The target was deoxynogalonate monooxygenase.

Target sequence: MPGFEELDPKVTLADQFKTEEGPVVLVNLFTVDANEEDALVKAWSHDAAFMKTQPGYISTQLHKGIAGSSTFVNYAVWKDVESFRNAFTHPEFQHRIAQYPRTAIAKPHLFKKLAVDDHCVA

Starting binder sequence: DDDDDDEELKKSPQKFIEYYLFLQSDLKEYAEKKDEKNKELRKEAKEKYEEYKKDFNKGFLGNYEYDEDGNLGEEQVEELKKASKLLKKLKKEE

Computed backbone of the complex, before any changes:
Amino acid sequence: MPGFEELDPKVTLADQFKTEEGPVVLVNLFTVDANEEDALVKAWSHDAAFMKTQPGYISTQLHKGIAGSSTFVNYAVWKDVESFRNAFTHPEFQHRIAQYPRTAIAKPHLFKKLAVDDHCVA
Amino acid sequence: DDDDDDEELKKSPQKFIEYYLFLQSDLKEYAEKKDEKNKELRKEAKEKYEEYKKDFNKGFLGNYEYDEDGNLGEEQVEELKKASKLLKKLKKEE
């Protein structure tokens, strides 16, 4: 059973779920004990199989920390907050997160792409 | 009506989970207000918020048991009702 921490305690994931925005980017940072890395990837793969069937799912990419770091970042794109909230609150997803290794801690947070002149587009 | 909300929450685990998360957000908002009015209720909201945050941080929502029909048990619904009653008191005192 994974731990859950807020990236921003002042604006929690639950606070973000009350908004109406789209598209949104989910960034979910994981830490885990080194001996449970493979278990984390297996559990994530199980979750991803469900999430990719959900309305409003667009894409996902899991990243591994380099230099032997036992950290991961999932970068996922969803149509809007409502679509992600519906998938997150779905009973099947909630049951699947129980499969995570005990030392896993997740920090999910929702973001909006920014357009910054000369550097990036939204 | 509260009793109608309880029945919907028992029959829809997804609605229960969503409502639980919205209550968590509301409890935090009311607990963080800095006025002198309703200080005891705000302290109570802070304690309940911290309890919810602790449970959520331990994967609380994923630990709920569902019966053969996919309904949540009475214990889970009763916990939600405690938080809802506290929020109703806070909203009335505003």

All structures and binding outcomes described here were computed predictions, and none was measured experimentally.

The first candidate changed binder tyrosine 64, a loop residue without stable target contacts, to leucine. Its predicted binding ranked far above that of the starting design, and it became the parent sequence. Leu64 also made no lasting contact, but binder Glu29 gained a salt bridge to target Lys18, and binder Leu61 reached target Gln94, suggesting an indirect effect.

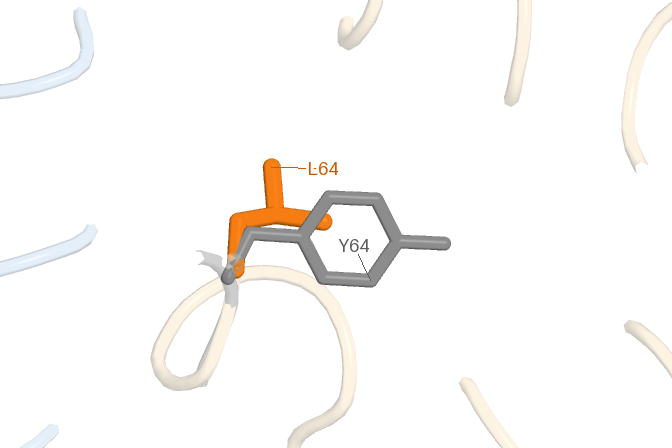
Tyrosine 64 to leucine, with the old side chain gray and the new orange; target residues, blue elsewhere, are too distant to appear. Each close-up shows one of several predicted models, with close polar atoms joined by dashes; the text counts only contacts that most of the models share.

The next candidate changed aspartate 26, which paired with target Lys18, to glutamate, and leucine 61, which touched target Gln94, to glutamate. Predicted binding fell sharply. Glu26 kept the salt bridge and Glu61 lay against target Met1, His95 and Ala98, but the bridge to target Arg85 was lost along with some packing, possibly explaining the decline.

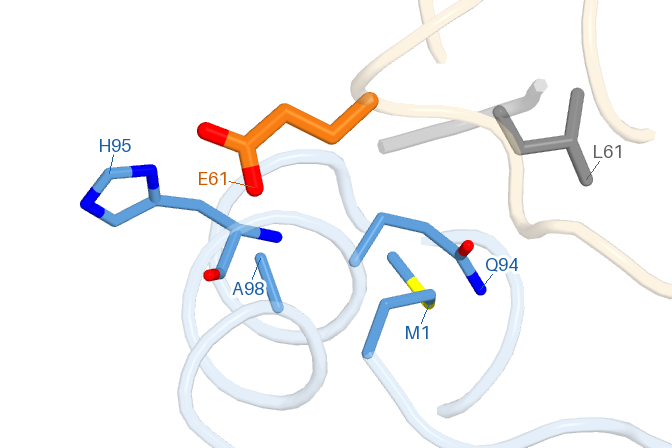
Leucine 61 to glutamate, superposed near target Met1, Gln94, His95 and Ala98.

Phenylalanine 22 to leucine was combined with serine 25 to glutamate. The ring had contacted target Phe17, Lys18 and Arg85, while the serine hydrogen-bonded to target Asp15 and Lys18. The modelled grip loosened greatly. Leu22 retained only Lys18, and Glu25, although bonded to target Thr12, brought a probably repulsive negative charge beside Asp15.

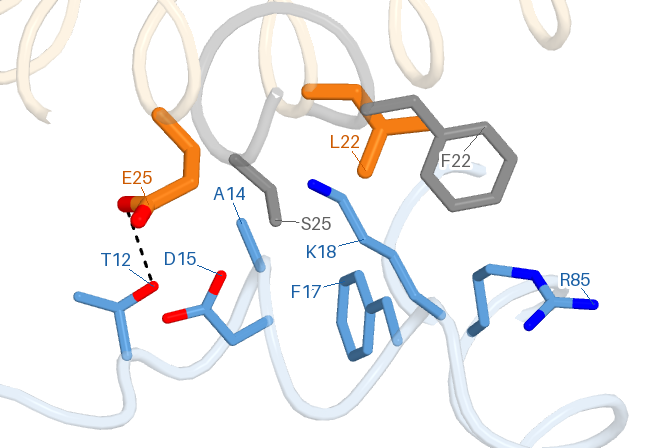
Serine 25 to glutamate and phenylalanine 22 to leucine, near target Asp15, Phe17 and Lys18.

Glutamate 18 to asparagine and lysine 53 to asparagine replaced the salt-bridge partners of target Arg85 and Glu6, respectively. This binder was predicted to be far weaker than the parent sequence. Both shorter, neutral side chains only grazed the target, pointing to the lost charge pairs as the likely cause.

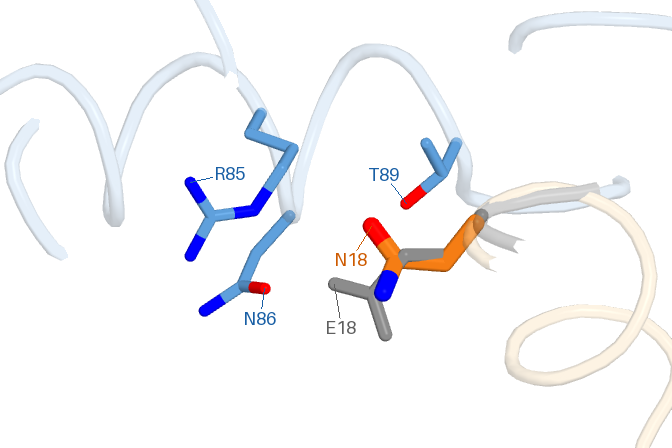
Glutamate 18 to asparagine, beside target Arg85, Asn86 and Thr89.

Leucine 21, nestled against target Ala14, Phe17 and Phe88, was changed to methionine, together with phenylalanine 22 to leucine beside target Phe17, Lys18 and Arg85. In predicted binding, the candidate ranked alongside the parent sequence, which was retained. Met21 preserved the hydrophobic contacts, whereas Leu22 made little contact. This tolerance suggested that Glu25 had been the more harmful mutation in the earlier pair.

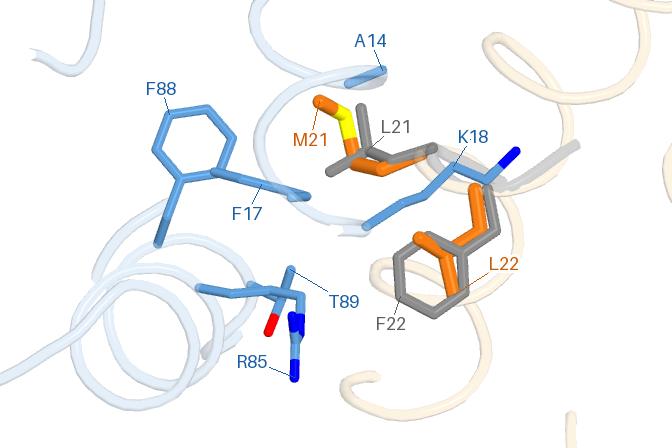
Leucine 21 to methionine and phenylalanine 22 to leucine, near target Ala14, Phe17 and Phe88.

Glutamine 14 to phenylalanine came with isoleucine 17 to lysine. Both original residues lay against target Thr89 and Pro91, and the glutamine hydrogen-bonded to Thr89 and the target's Asn86 backbone. Computed binding dropped steeply, and the binder could not be placed reliably. Losing the amide's hydrogen bonds and putting charge into a nonpolar contact were both plausible causes.

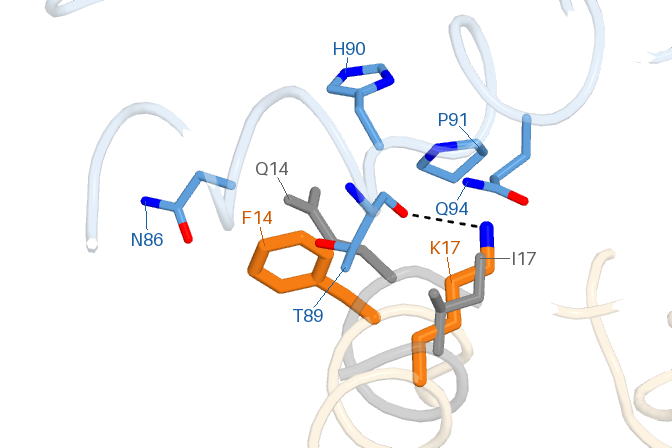
Glutamine 14 to phenylalanine and isoleucine 17 to lysine, near target Asn86, Thr89 and Pro91.

Two loop mutations followed, glycine 62 to alanine and leucine 72 to valine. The glycine had only brushed target Met1, Gln94 and Ala98, and the leucine had no persistent contact. The predicted grip tightened, and both were carried forward. Ala62 settled against target Ile97 and Ala98 while Val72 stayed uninvolved, so the added methyl group may have helped, although it was not tested alone.

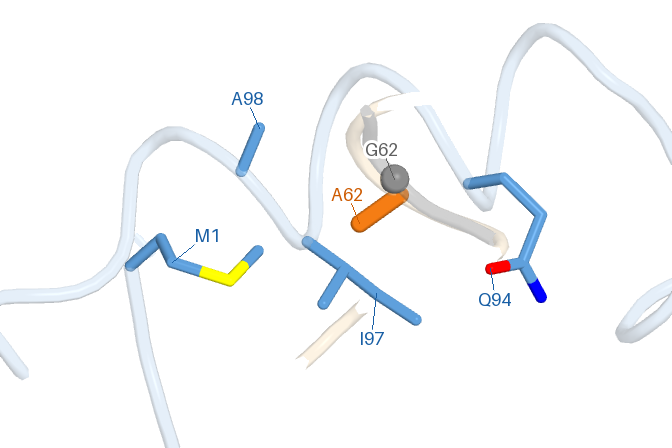
Glycine 62 to alanine, near target Met1, Gln94, Ile97 and Ala98.

Aspartate 1 to serine, outside the interface, accompanied phenylalanine 56 to tyrosine, at a ring touching target Phe4 and Phe88. Expected binding was on par with the parent sequence, and neither mutation was kept. Ser1 found no partner, and Tyr56 held Phe4 but not Phe88.

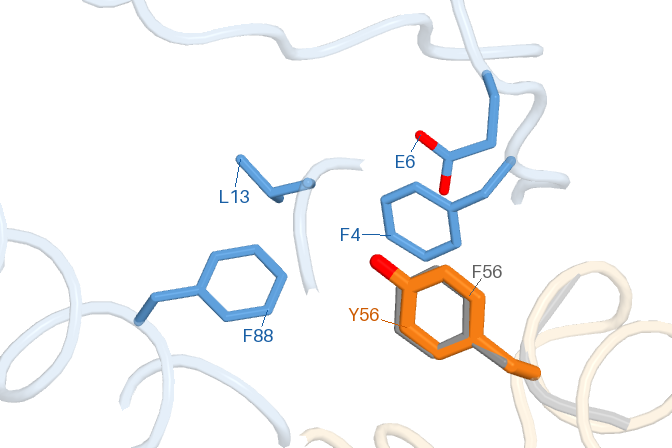
Phenylalanine 56 to tyrosine, near target Phe4, Glu6, Leu13 and Phe88.

Phenylalanine 56 to tyrosine was then tested alone against the same two target rings. Predicted binding again ranked level with the parent sequence, which stayed in place. Tyr56 contacted only target Phe4, suggesting that this aromatic contact sufficed.

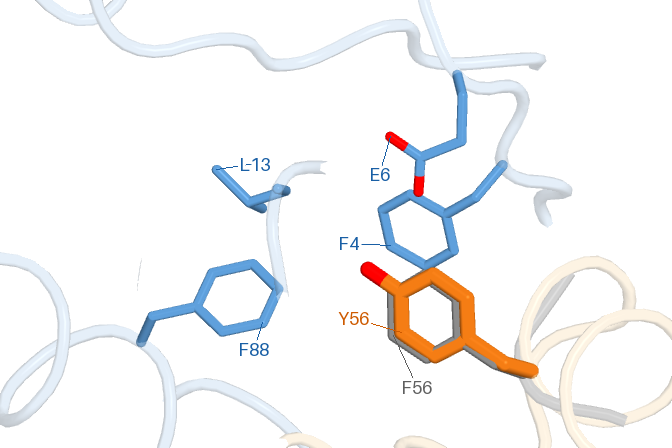
Phenylalanine 56 to tyrosine alone, with target Phe4 and Phe88.

Glutamate 65 to lysine reversed the charge of a loop residue with no regular target partner. Predicted binding was essentially unchanged, and the mutation was dropped. Lys65 likewise found no partner, which probably made its charge unimportant.

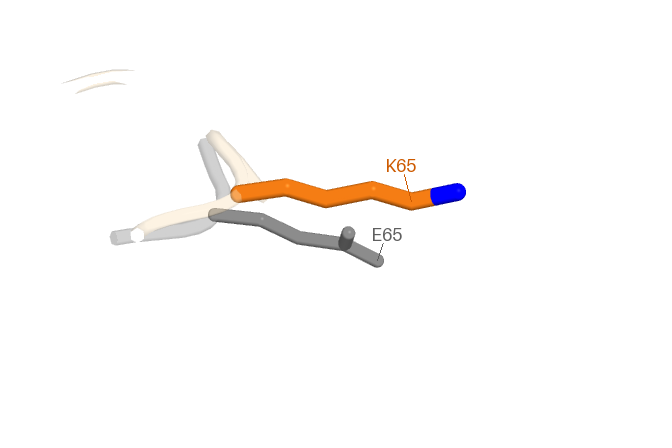
Glutamate 65 to lysine, with no target residue near enough to draw.

Leucine 21 to glutamate altered the side chain facing target Ala14, Phe17 and Phe88. The modelled grip weakened drastically, leaving no dependable bound arrangement. Since methionine had been tolerated, the likely problem was the cost of stripping water from a carboxylate against this hydrophobic patch.

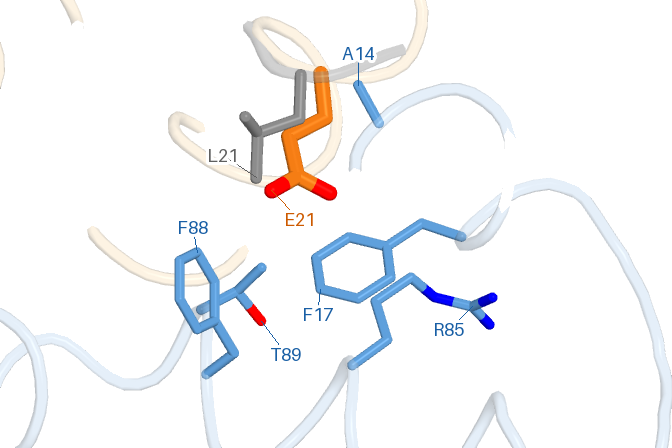
Leucine 21 to glutamate, overlaid on the parent pose near target Ala14, Phe17 and Phe88.

Glutamine 24 to glutamate was paired with glutamate 36 to phenylalanine. The former residue had skimmed target Thr12 and Ala14, and the latter lay in a loop off the interface. The candidate was predicted to bind more tightly and became the parent sequence. Binder Ile17 gained packing with target Gln94, to which the backbone of binder Ala62 now hydrogen-bonded. The mutated residues' own contacts did not explain the gain, since Phe36 had no stable partner and Glu24 approached the like-charged target Glu6.

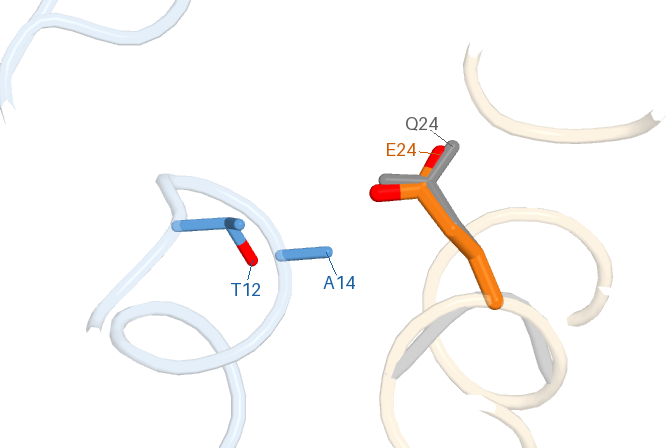
Glutamine 24 to glutamate, beside target Thr12 and Ala14.

Glutamate 24 to arginine, near target Glu6, was tried with lysine 28 to tyrosine. The lysine had formed a salt bridge with target Asp15, hydrogen-bonded to the target's Lys10 backbone and touched its Thr12. Predicted binding ranked far below the parent sequence. Arg24 made no lasting contact, and Tyr28 rested on target Pro9 and Thr12 without either polar interaction. These losses, and reduced packing by binder Leu21, probably contributed.

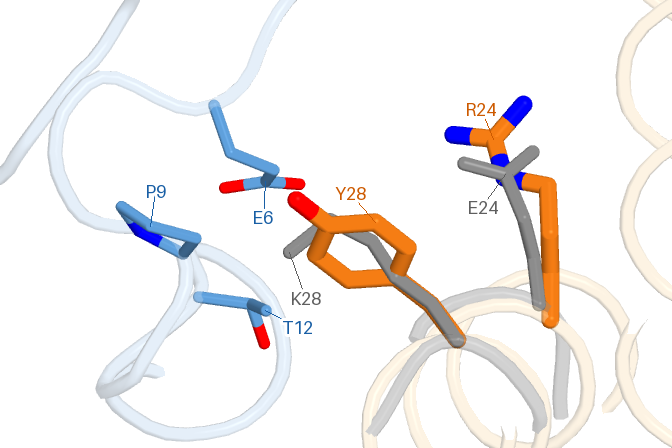
Lysine 28 to tyrosine and glutamate 24 to arginine, superposed near target Glu6, Pro9 and Thr12.

Leucine 21 to aspartate, at the patch formed by target Ala14, Phe17 and Phe88, was combined with lysine 58 to isoleucine, at a position scarcely touching target Met1 and Pro2. Computed binding fell greatly, and the binder's placement became uncertain. The result resembled that for Glu21, consistent with an acid being unsuited to the patch, although Ile58 could have contributed.

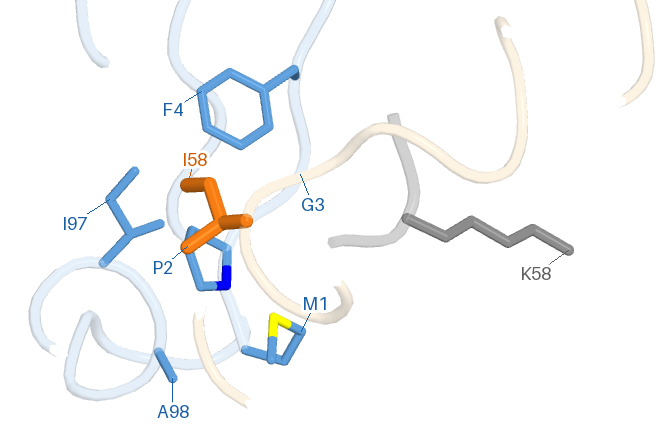
Lysine 58 to isoleucine, overlaid on the parent pose near target Met1, Pro2 and Phe4.

Aspartate 26 to lysine changed a partner of target Lys18, while alanine 62 to proline changed the residue bonded to target Gln94 and touching its Ile97 and Ala98. The predicted grip loosened. Lys26 now faced another positive charge, and Pro62, which has no backbone amide hydrogen, kept the packing but lost the hydrogen bond. Either could have been responsible.

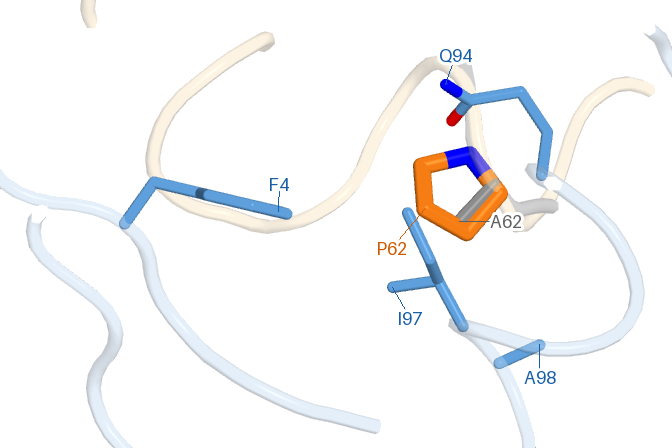
Alanine 62 to proline, near target Gln94, Ile97 and Ala98.

Lysine 28 to phenylalanine, made alone, replaced the residue engaging target Lys10, Thr12 and Asp15. The binder was expected to be weaker than the parent sequence. Phe28 merely rested against Lys10. As with tyrosine, the likely cost was the ring's failure to replace the lysine's salt bridge and hydrogen bond.

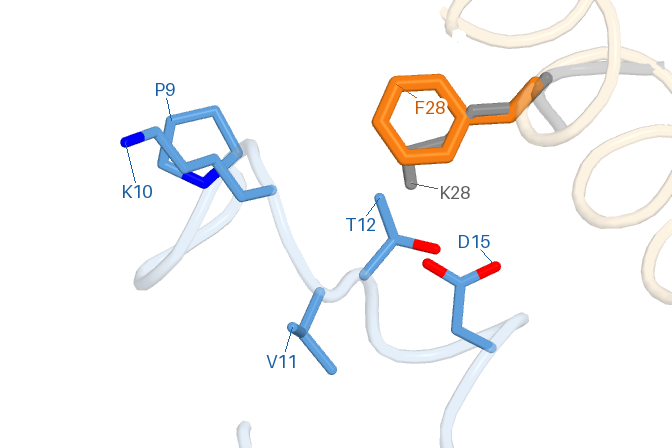
Lysine 28 to phenylalanine, near target Lys10, Thr12 and Asp15.

Glutamine 14 to tyrosine accompanied asparagine 57 to methionine. The glutamine had hydrogen-bonded to target Asn86 and Thr89, and the asparagine shared a backbone hydrogen bond with target Phe4. Predicted binding ranked far beneath the parent sequence, with no trustworthy docking. Both candidates with an aromatic residue at position 14 thus behaved alike, implicating that position without isolating it.

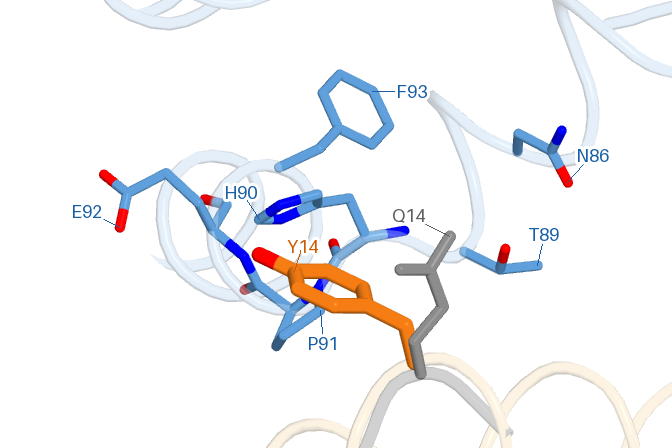
Glutamine 14 to tyrosine, overlaid on the parent pose near target Asn86, Thr89 and His90.

Phenylalanine 56 to threonine, at the contact with target Phe4 and Phe88, was joined by asparagine 63 to tryptophan, beside target Met1. Modelled binding decreased sharply. Trp63 still touched Met1, but Thr56 hardly reached Phe4, and binder Leu21 lost target Phe88. Removing the ring may have undermined this hydrophobic cluster, though the tryptophan's role was unresolved.

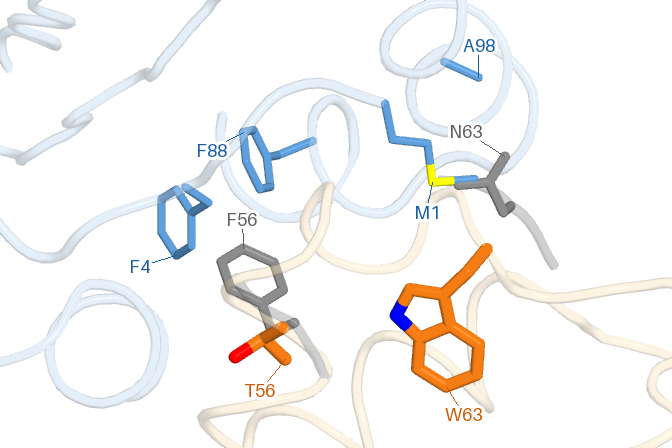
Phenylalanine 56 to threonine and asparagine 63 to tryptophan, near target Met1, Phe4 and Phe88.

The best design overall combined tyrosine 64 to leucine, glycine 62 to alanine, leucine 72 to valine, glutamine 24 to glutamate and glutamate 36 to phenylalanine. Its interface was confidently modelled, and its predicted binding far exceeded that of the starting design.

Final binder sequence: DDDDDDEELKKSPQKFIEYYLFLESDLKEYAEKKDFKNKELRKEAKEKYEEYKKDFNKGFLANLEYDEDGNVGEEQVEELKKASKLLKKLKKEE

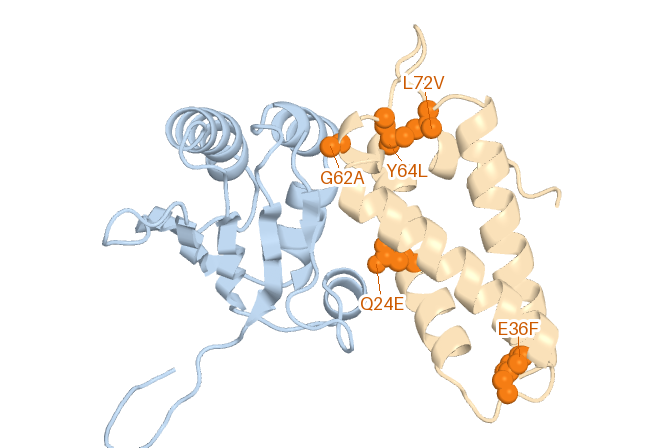
The final complex, with the target pale blue, the binder pale orange and the mutated side chains as orange spheres.

Taken together, the predictions favored a hydrophobic center surrounded by matched polar groups, mostly supplied by the binder's second helix. At the center, they favored leucine or methionine at binder position 21, against target Ala14, Phe17 and Phe88, and phenylalanine or tyrosine at 56, against target Phe4. At the edge, binder Lys28 was preferred opposite target Asp15.

Less directly, paired mutations supported binder Gln14 and Ile17 near target Thr89, a small hydrogen-bonding serine at 25, and alanine at 62 against target Ile97 and Ala98. They also supported acids at 18 and 26 facing target Arg85 and Lys18, and lysine at 53 facing target Glu6. Leucine was favored over tyrosine at 64 despite lying off the interface. The predictions argued against an acid at 21 or a ring at 28 and, more tentatively, against a ring at 14, an acid at 25, a positive charge at 26 or a small side chain at 56.